Side-chain edits in a minibinder against shikimate kinase

A phenylalanine in a loop of shikimate kinase from Enterocloster is the landmark of this site: both helices of the starting 63-residue minibinder, and the loop between them, rest against it. All structures and binding outcomes here are computational estimates, and none has been measured.

Target sequence: MIIAGFSGIGKTTFCQKVENAVDFGCMPFKYSNFDKLLASGRPVESFKASLELDFIFGWEFSYRDAILDYHRQNPQAYLIIPSVERVLEDLGQAGVPYVLCYPETGARQEYLRRFKSRGNSPDFIDIFIGGWDNWMESLRKDSCGIHIEMKPHQYLLDLKDPIDRLAPLTSTLPPDPRSAAAPEAPI

Starting binder: MSLYEEFREMMEEMRRVYDEYGKKNDPSKAPPESEVSPSEEDKDIRFFRILDGPNGDSYGFSR

Structure prediction before any mutation:
Amino acid sequence: MIIAGFSGIGKTTFCQKVENAVDFGCMPFKYSNFDKLLASGRPVESFKASLELDFIFGWEFSYRDAILDYHRQNPQAYLIIPSVERVLEDLGQAGVPYVLCYPETGARQEYLRRFKSRGNSPDFIDIFIGGWDNWMESLRKDSCGIHIEMKPHQYLLDLKDPIDRLAPLTSTLPPDPRSAAAPEAPI
Amino acid sequence: MSLYEEFREMMEEMRRVYDEYGKKNDPSKAPPESEVSPSEEDKDIRFFRILDGPNGDSYGFSR
């Protein structure tokens, strides 16, 4: 099952507590030197706040392809991803089901508290809290996912039972276009 | 202009570049860097603006 979510919903805790959950973050796809800098033993915040990260233009394409490949190989896993707009569009066009989790608009102050408490930079807060209404409006406009709008007190782990009840709706993968030979005739 | 607005404009510019490439080619494939890379001057500005990205807490436990 693919679960896409906004920053701060508790993806890390979900992956720590739920068996077969993979935190499939985008940073290694977004920056060509991320793994190298991470392996240096420096704190991640030390190189995220600097100009040392080498951005990969078109990173969303490789990230989407990796998500699809992992999901095909591990269909029973909870695949936890950030709500990257281009990736969600491409999943929708491919007919790949996903659950989209994001906070209600009224949760702004709770998420400001979460971002500060986990040490997010002022620039991060200016982007995501400064544009809060616009981010939530964009997520609500997603037409392809199964939406779960989260109350301010909720974390992703609180949603596991509701999400599991959606599994019958999200368990069918479309045929891989590269392997499809003939139309199926339902009985 | 707010930092959110600057970041969003960069995202929308890249979106336009990718969509124009896809109209002439395969929209499911990444454009080559030569088709999407900004000028050297623009690259310096973009590095500053992209450090946190739209979903920037996702360095986590991807493996």
């Amino acid at each position: 099952m693919i679960i896409a979510g906004f920053s701060g919903i508790g993806k890390t805790t979900f992956c720590q507590k739920v068996e077969n959950a993979v935190d499939f973050g985008c940073m290694p796809f977004k920056y060509s030197n991320f793994d190298k800098l991470l392996a240096s033993g420096r704190p991640v915040e030390s190189f995220k706040a600097s100009l040392e990260l080498d951005f990969i233009f078109g990173w969303e394409f490789s990230y989407r392809d990796a998500i699809l490949d992992y999901h095909r190989q591990n269909p029973q896993a909870y695949l936890i991803i950030p709500s990257v707009e281009r990736v969600l569009e491409d999943l929708g066009q491919a007919g790949v089901p996903y659950v989209l989790c994001y906070p209600e608009t009224g949760a702004r102050q709770e998420y400001l508290r979460r971002f500060k408490s986990r040490g997010n930079s002022p620039d991060f807060i200016d982007i995501f809290i400064g544009g809060w209404d616009n981010w939530m409006e964009s997520l609500r406009k997603d037409s392809c996912g199964i939406h779960i709008e989260m109350k301010p007190h909720q974390y992703l782990l609180d949603l596991k039972d509701p999400i599991d009840r959606l599994a019958p709706l999200t368990s069918t993968l479309p045929p891989d276009p590269r392997s499809a030979a003939a139309p199926e005739a339902p009985i | 202009m707010s930092l959110y607005e600057e970041f969003r404009e960069m995202m929308e510019e890249m979106r336009r570049v990718y969509d124009e490439y896809g109209k002439k080619n395969d929209p499911s494939k990444a454009p080559p860097e030569s088709e999407v890379s900004p000028s050297e001057e623009d690259k310096d500005i973009r590095f500053f603006r992209i450090l946190d990205g739209p979903n920037g807490d996702s360095y986590g436990f991807s493996r």

That phenylalanine is target Phe57, met by binder Met14, Val36 and Pro38. Elsewhere, binder Leu3, Tyr4 and Phe7 cover a helical patch around target Ile127 and Trp135. Each step edits the best design so far and is compared with it.

Following Phe7Asn/Val36Leu, the complex is predicted to bind far more weakly. Binder Phe7, in the first helix, lay against target Ile127 and Trp135, and loop residue Val36 against target Phe57. The variant cannot be placed reliably. Putting a small polar amide on a hydrophobic patch is a plausible cause, but the two edits cannot be separated, and neither is kept.

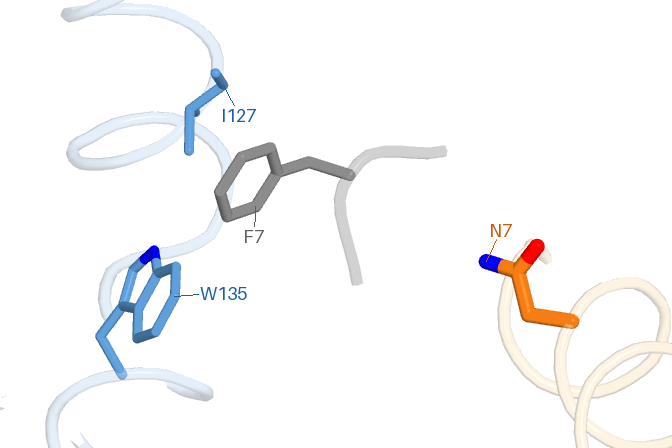
Phe7Asn laid onto the earlier pose, with the old side chain gray, the new one orange, and target Ile127 and Trp135 blue. Only one of the repeated predictions is pictured each time, with dashes for its possible hydrogen bonds; the text counts only contacts that most of the models share.

The Tyr18Ile variant's predicted affinity is about the same, so tyrosine stays. From the first helix, its ring lay against target Gly58 and Phe61, with a hydrogen bond to the Gly58 backbone. Isoleucine cannot make that bond but meets target Phe57 and Phe61. The binder also shifts, bringing its Ile50 onto target Ile127 and its Pro54 onto target Gly119 and Asn120, which may compensate.

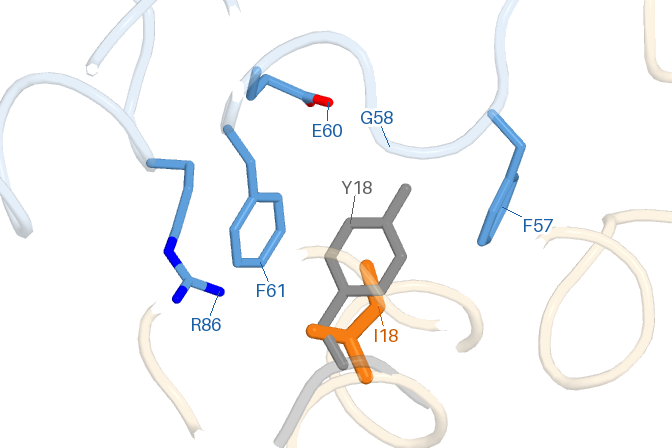
Tyr18Ile with target Phe57, Gly58, Glu60, Phe61 and Arg86.

With Ile50Pro, affinity is expected to fall sharply, and the edit is dropped. Binder Ile50 has no persistent target contact in the starting design, and the variant has no trustworthy pose, so contacts do not explain the loss. The position is in the second helix, which proline, lacking a backbone amide hydrogen, may distort.

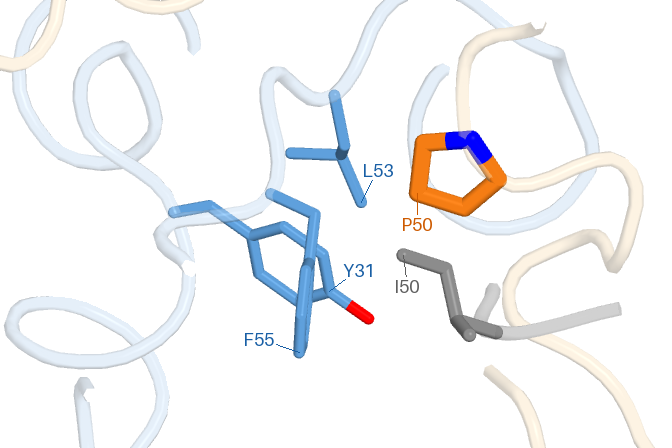
Ile50Pro laid onto the earlier pose, with target Tyr31, Leu53 and Phe55.

Here Ser58Leu keeps modelled binding steady and is not carried forward. In the binder's C-terminal loop, serine sat against target Gly25, whereas leucine finds a hydrophobic partner in target Phe128. As the binder moves, its Met14 and Ile50 gain packing, while its Ser28 and Ala30 let go of target Arg64 and Phe61. The gains and losses appear to cancel.

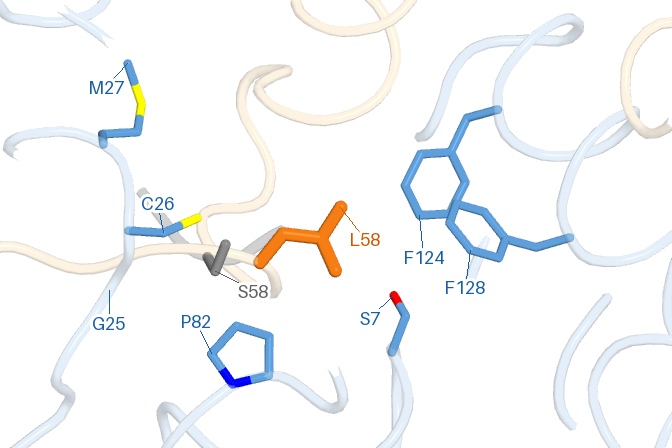
Ser58Leu among target residues including Gly25, Phe124 and Phe128.

In the Asp57Val variant, computed binding is far weaker than in the best design so far. Binder Asp57, in the same loop, formed a salt bridge with target Arg118. Valine offers arginine no countercharge, which may account for the loss, though the variant's placement is too uncertain to tell. The starting design stands.

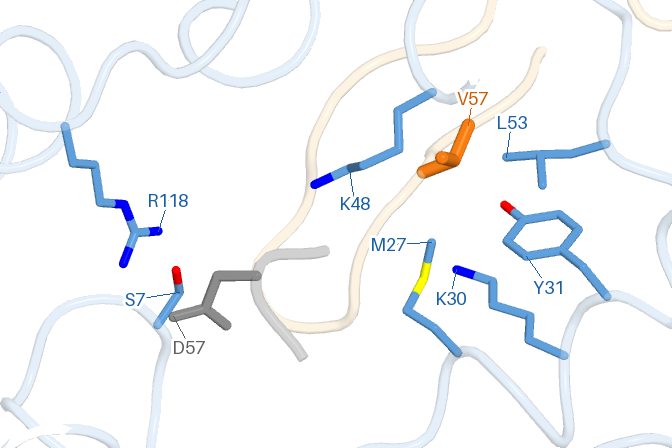
Asp57Val laid onto the earlier pose, with target residues including Lys30, Lys48 and Arg118.

Following Met14Lys, the complex shows a large improvement in predicted binding and becomes the best design so far. Methionine, in the first helix, rested on target Phe57. Lysine preserves that packing and adds a salt bridge to target Glu60, so a long side chain with a polar tip seems to suit this spot. The binder also resettles, bringing its Val17 and Glu41 onto target Phe57 and its Asp44 onto target Phe55, which may contribute.

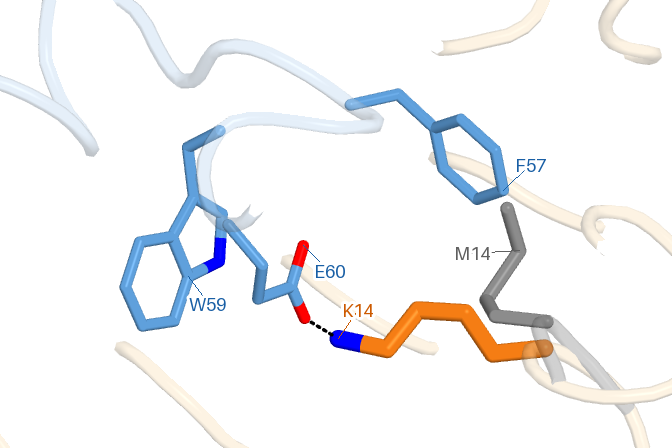
Met14Lys with target Phe57, Trp59 and Glu60.

The Glu41Ile/Asp42Glu variant's predicted affinity increases, and both second-helix edits are carried forward. Binder position 41 touches target Phe57 before and after, while position 42 has no lasting contact in either form. Binder Glu33 and Glu40 now join in around Phe57, with Glu33 hydrogen bonding to its backbone. Isoleucine is plausibly a better neighbour for an aromatic ring than glutamate, but the credit belongs to the pair.

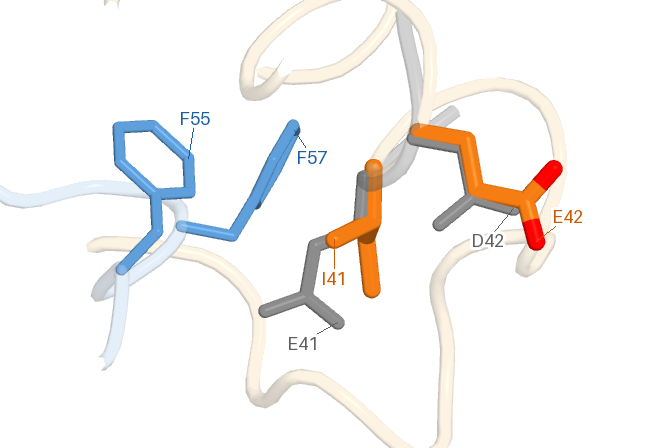
Glu41Ile/Asp42Glu with target Phe55 and Phe57.

With Phe48Gly, affinity is expected to stay put, and phenylalanine is retained. This second-helix residue lay against target Lys30, Phe55 and Trp59 and made a backbone hydrogen bond to Tyr31; glycine only grazes Lys30 and Tyr31. Some contacts around target Phe57 go too. New packing elsewhere, including binder Tyr59 on target Phe128 and binder Phe61 on target Met27, may explain why so large a ring can be spared.

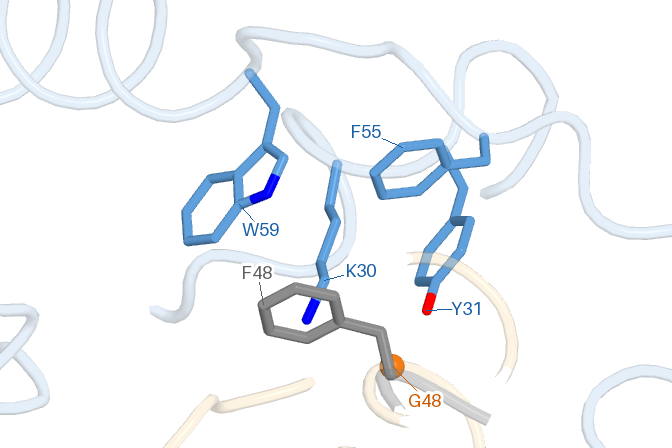
Phe48Gly with target Lys30, Tyr31, Phe55 and Trp59.

Here Leu3Ile leaves computed binding about where it was, so leucine stays. Near the beginning of the first helix, either isomer lies against target Asp123, Asp126 and Ile127. This part of the interface seems indifferent to where the side chain branches.

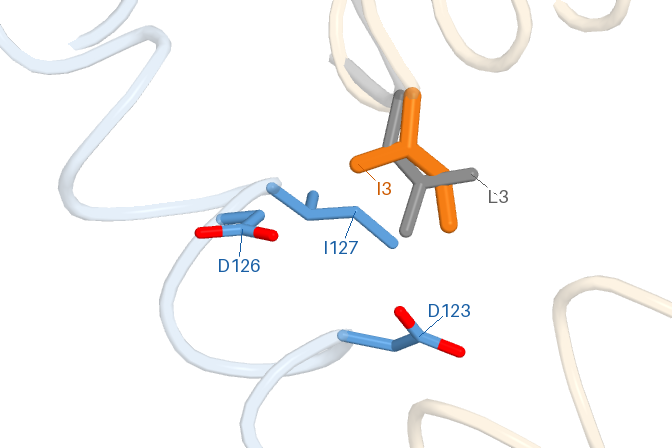
Leu3Ile with target Asp123, Asp126 and Ile127.

In the Arg8Ala/Pro31Leu variant, the predicted hold on the target is far weaker, and both edits are discarded. Binder Arg8, in the first helix, paired with target Glu85 at the start but by now has no stable partner, nor does alanine. At loop position 31, proline and leucine alike only brush target Phe57. The losses lie elsewhere: binder Val17 leaves Phe57, and binder Tyr18 loses its packing on target Gly58 and its hydrogen bond to Glu60. An indirect effect on the binder's shape is possible, but the edited residues' own contacts give no explanation.

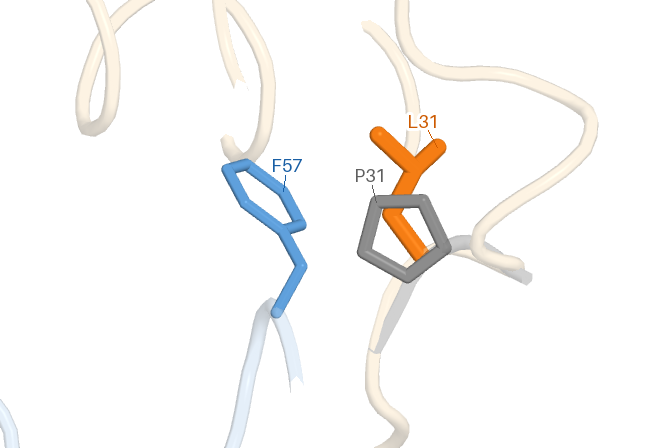
Pro31Leu with target Phe57.

Following Ser58Glu, the complex shows essentially unchanged binding in the model, and serine stays. In the best design so far, this loop serine hydrogen bonds to target Lys30. Glutamate could in principle pair with that lysine, but it settles against target Cys26. Binder Tyr59 gains contact with target Pro82, while binder Val17 slips off target Phe57, apparently an even trade.

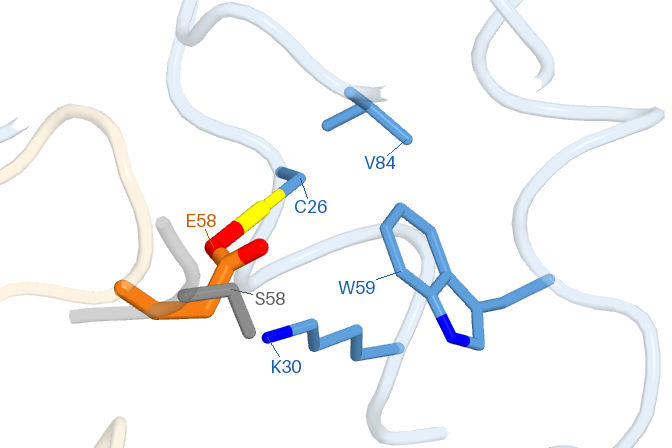
Ser58Glu with target Cys26, Lys30, Trp59 and Val84.

The Ile50Ala/Phe61Ile variant's computed affinity decreases, and it is set aside. Binder Ile50, in the second helix, by now rests on target Asp123 and Phe124, which alanine scarcely reaches. In the binder's tail, position 61 exchanges target Pro82 for Gly25. Binder Phe48 and Arg49 gain contacts, but Lys14 and Val17 come off target Phe57, and binder Arg15 loses a salt bridge to target Glu85. Reduced hydrophobic bulk at position 50 is a reasonable suspect, although this step does not isolate it.

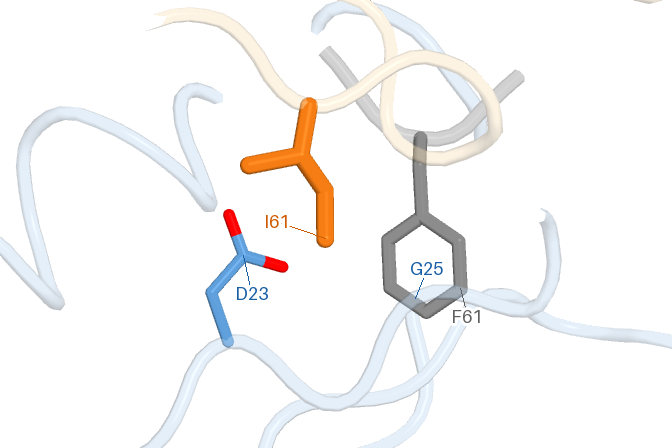
Phe61Ile with target Asp23 and Gly25, the old binder laid onto the new pose.

With Glu40Pro/Asp44Glu, affinity is predicted to hold level, and neither second-helix edit is kept. Proline gives up the contact of binder Glu40 with target Phe57. The longer acid at position 44 also leaves Phe57, stays on target Phe55 and hydrogen bonds to Trp59, but approaches the like charge of target Glu60. Polar contacts elsewhere are both gained and lost, with no evident net benefit.

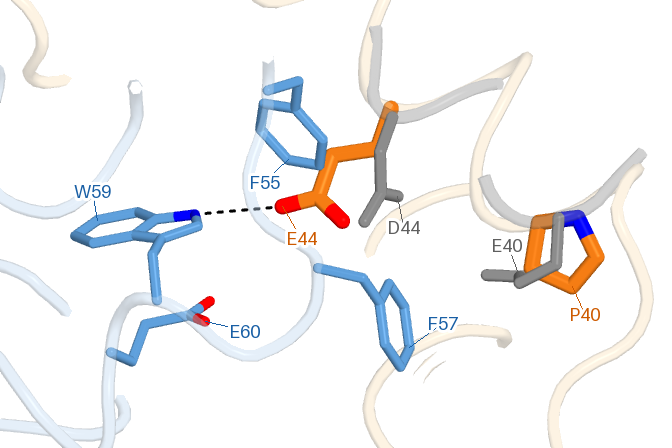
Glu40Pro/Asp44Glu with target Phe55, Phe57, Trp59 and Glu60.

Here Arg63Lys keeps predicted binding steady and is not adopted. The binder's terminal arginine formed a salt bridge with target Glu45, whereas lysine, despite the same charge, finds no regular partner. Binder Ser58 loses its hydrogen bond to target Lys30, and binder Tyr59 picks up target Pro82. A salt bridge at a presumably mobile chain end may be worth little.

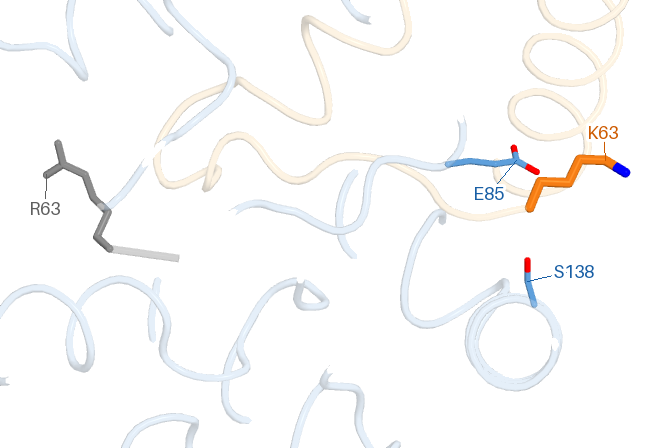
Arg63Lys with target Glu85 and Ser138, the old binder laid onto the new pose.

In the Lys14Gln/Phe61Val variant, modelled binding is about as strong as in the best design so far, which stays in place. Glutamine still reaches from the first helix across target Phe57, and a hydrogen bond to target Glu60 replaces the salt bridge. In the tail, valine loses the contact that binder Phe61 made with target Pro82. Unless the edits offset each other, a neutral polar tip can serve at position 14 and the ring at 61 is dispensable.

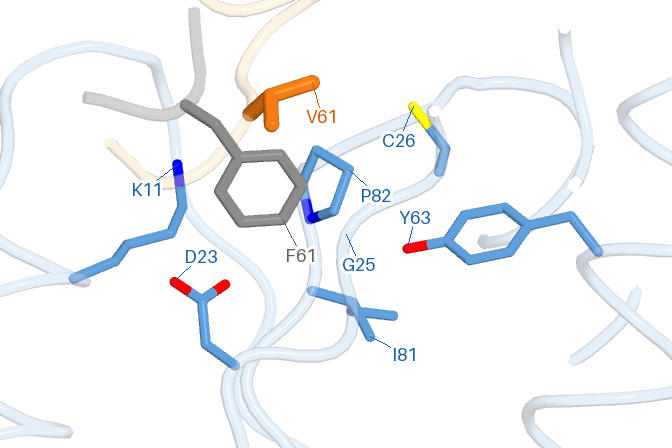
Phe61Val among target residues including Gly25, Cys26 and Pro82.

Following Leu3Tyr/Tyr59Ile, predicted binding is severely impaired, and the edits are dropped. Tyrosine at binder position 3 keeps target Asp123 and Asp126 but loses Ile127. Binder Tyr59, in the C-terminal loop, lay against target Val84 and Trp135, whereas isoleucine merely skims target Asp23 and Gly25 through Met27. The binder shifts, and its Val17, Glu33 and Glu40 lose contacts with target Phe57. Poorer hydrophobic packing at either edited position could be responsible.

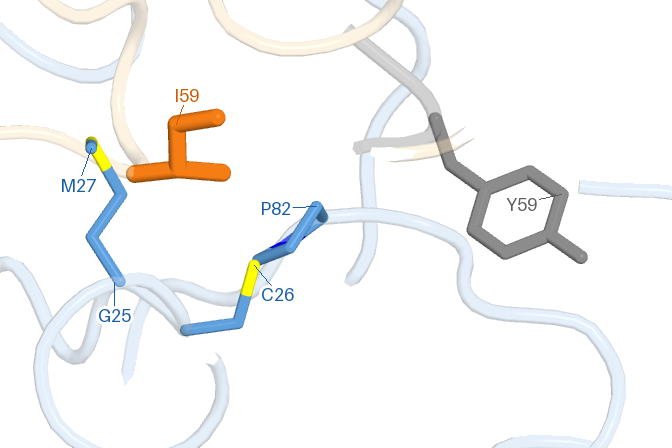
Tyr59Ile with target Gly25, Cys26, Met27 and Pro82, the old binder laid onto the new pose.

The best design overall is Met14Lys/Glu41Ile/Asp42Glu, which has a confidently modelled interface and is predicted to bind far better than the start.

Final binder: MSLYEEFREMMEEKRRVYDEYGKKNDPSKAPPESEVSPSEIEKDIRFFRILDGPNGDSYGFSR

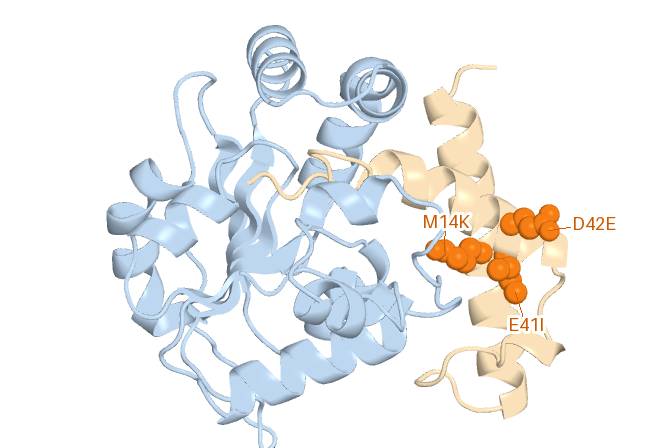
The whole final complex, with the target pale blue, the binder pale orange, and the Met14Lys/Glu41Ile/Asp42Glu side chains as orange spheres.

The predictions favor a binder that surrounds target Phe57 and offers a polar partner to nearby Glu60. The clearest preference is at binder position 14, for a long side chain that does both: lysine, or apparently glutamine. Binder Val17, Tyr18, Glu33, Val36, Glu40, Ile41 and Asp44 complete the enclosure, with Ile41 favored in company with Glu42. On the patch around target Phe124, Ile127 and Trp135, the models favor aliphatic side chains at binder positions 3 and 50 and retain aromatic rings at 4, 7 and 59, though much of that evidence comes from paired edits, and position 4 is untested.

Binder positions 18, 48, 58 and 63 tolerate the replacements tried, without predicted gain. The changes to avoid are proline at 50 and, at least in the starting pose, valine in place of binder Asp57. The predictions also disfavor the pairs that remove Phe7 with Val36, Arg8 with Pro31, Ile50 with Phe61, and Leu3 with Tyr59, so even residues with little direct contact, such as binder Arg8 and Pro31, should not be assumed free to change.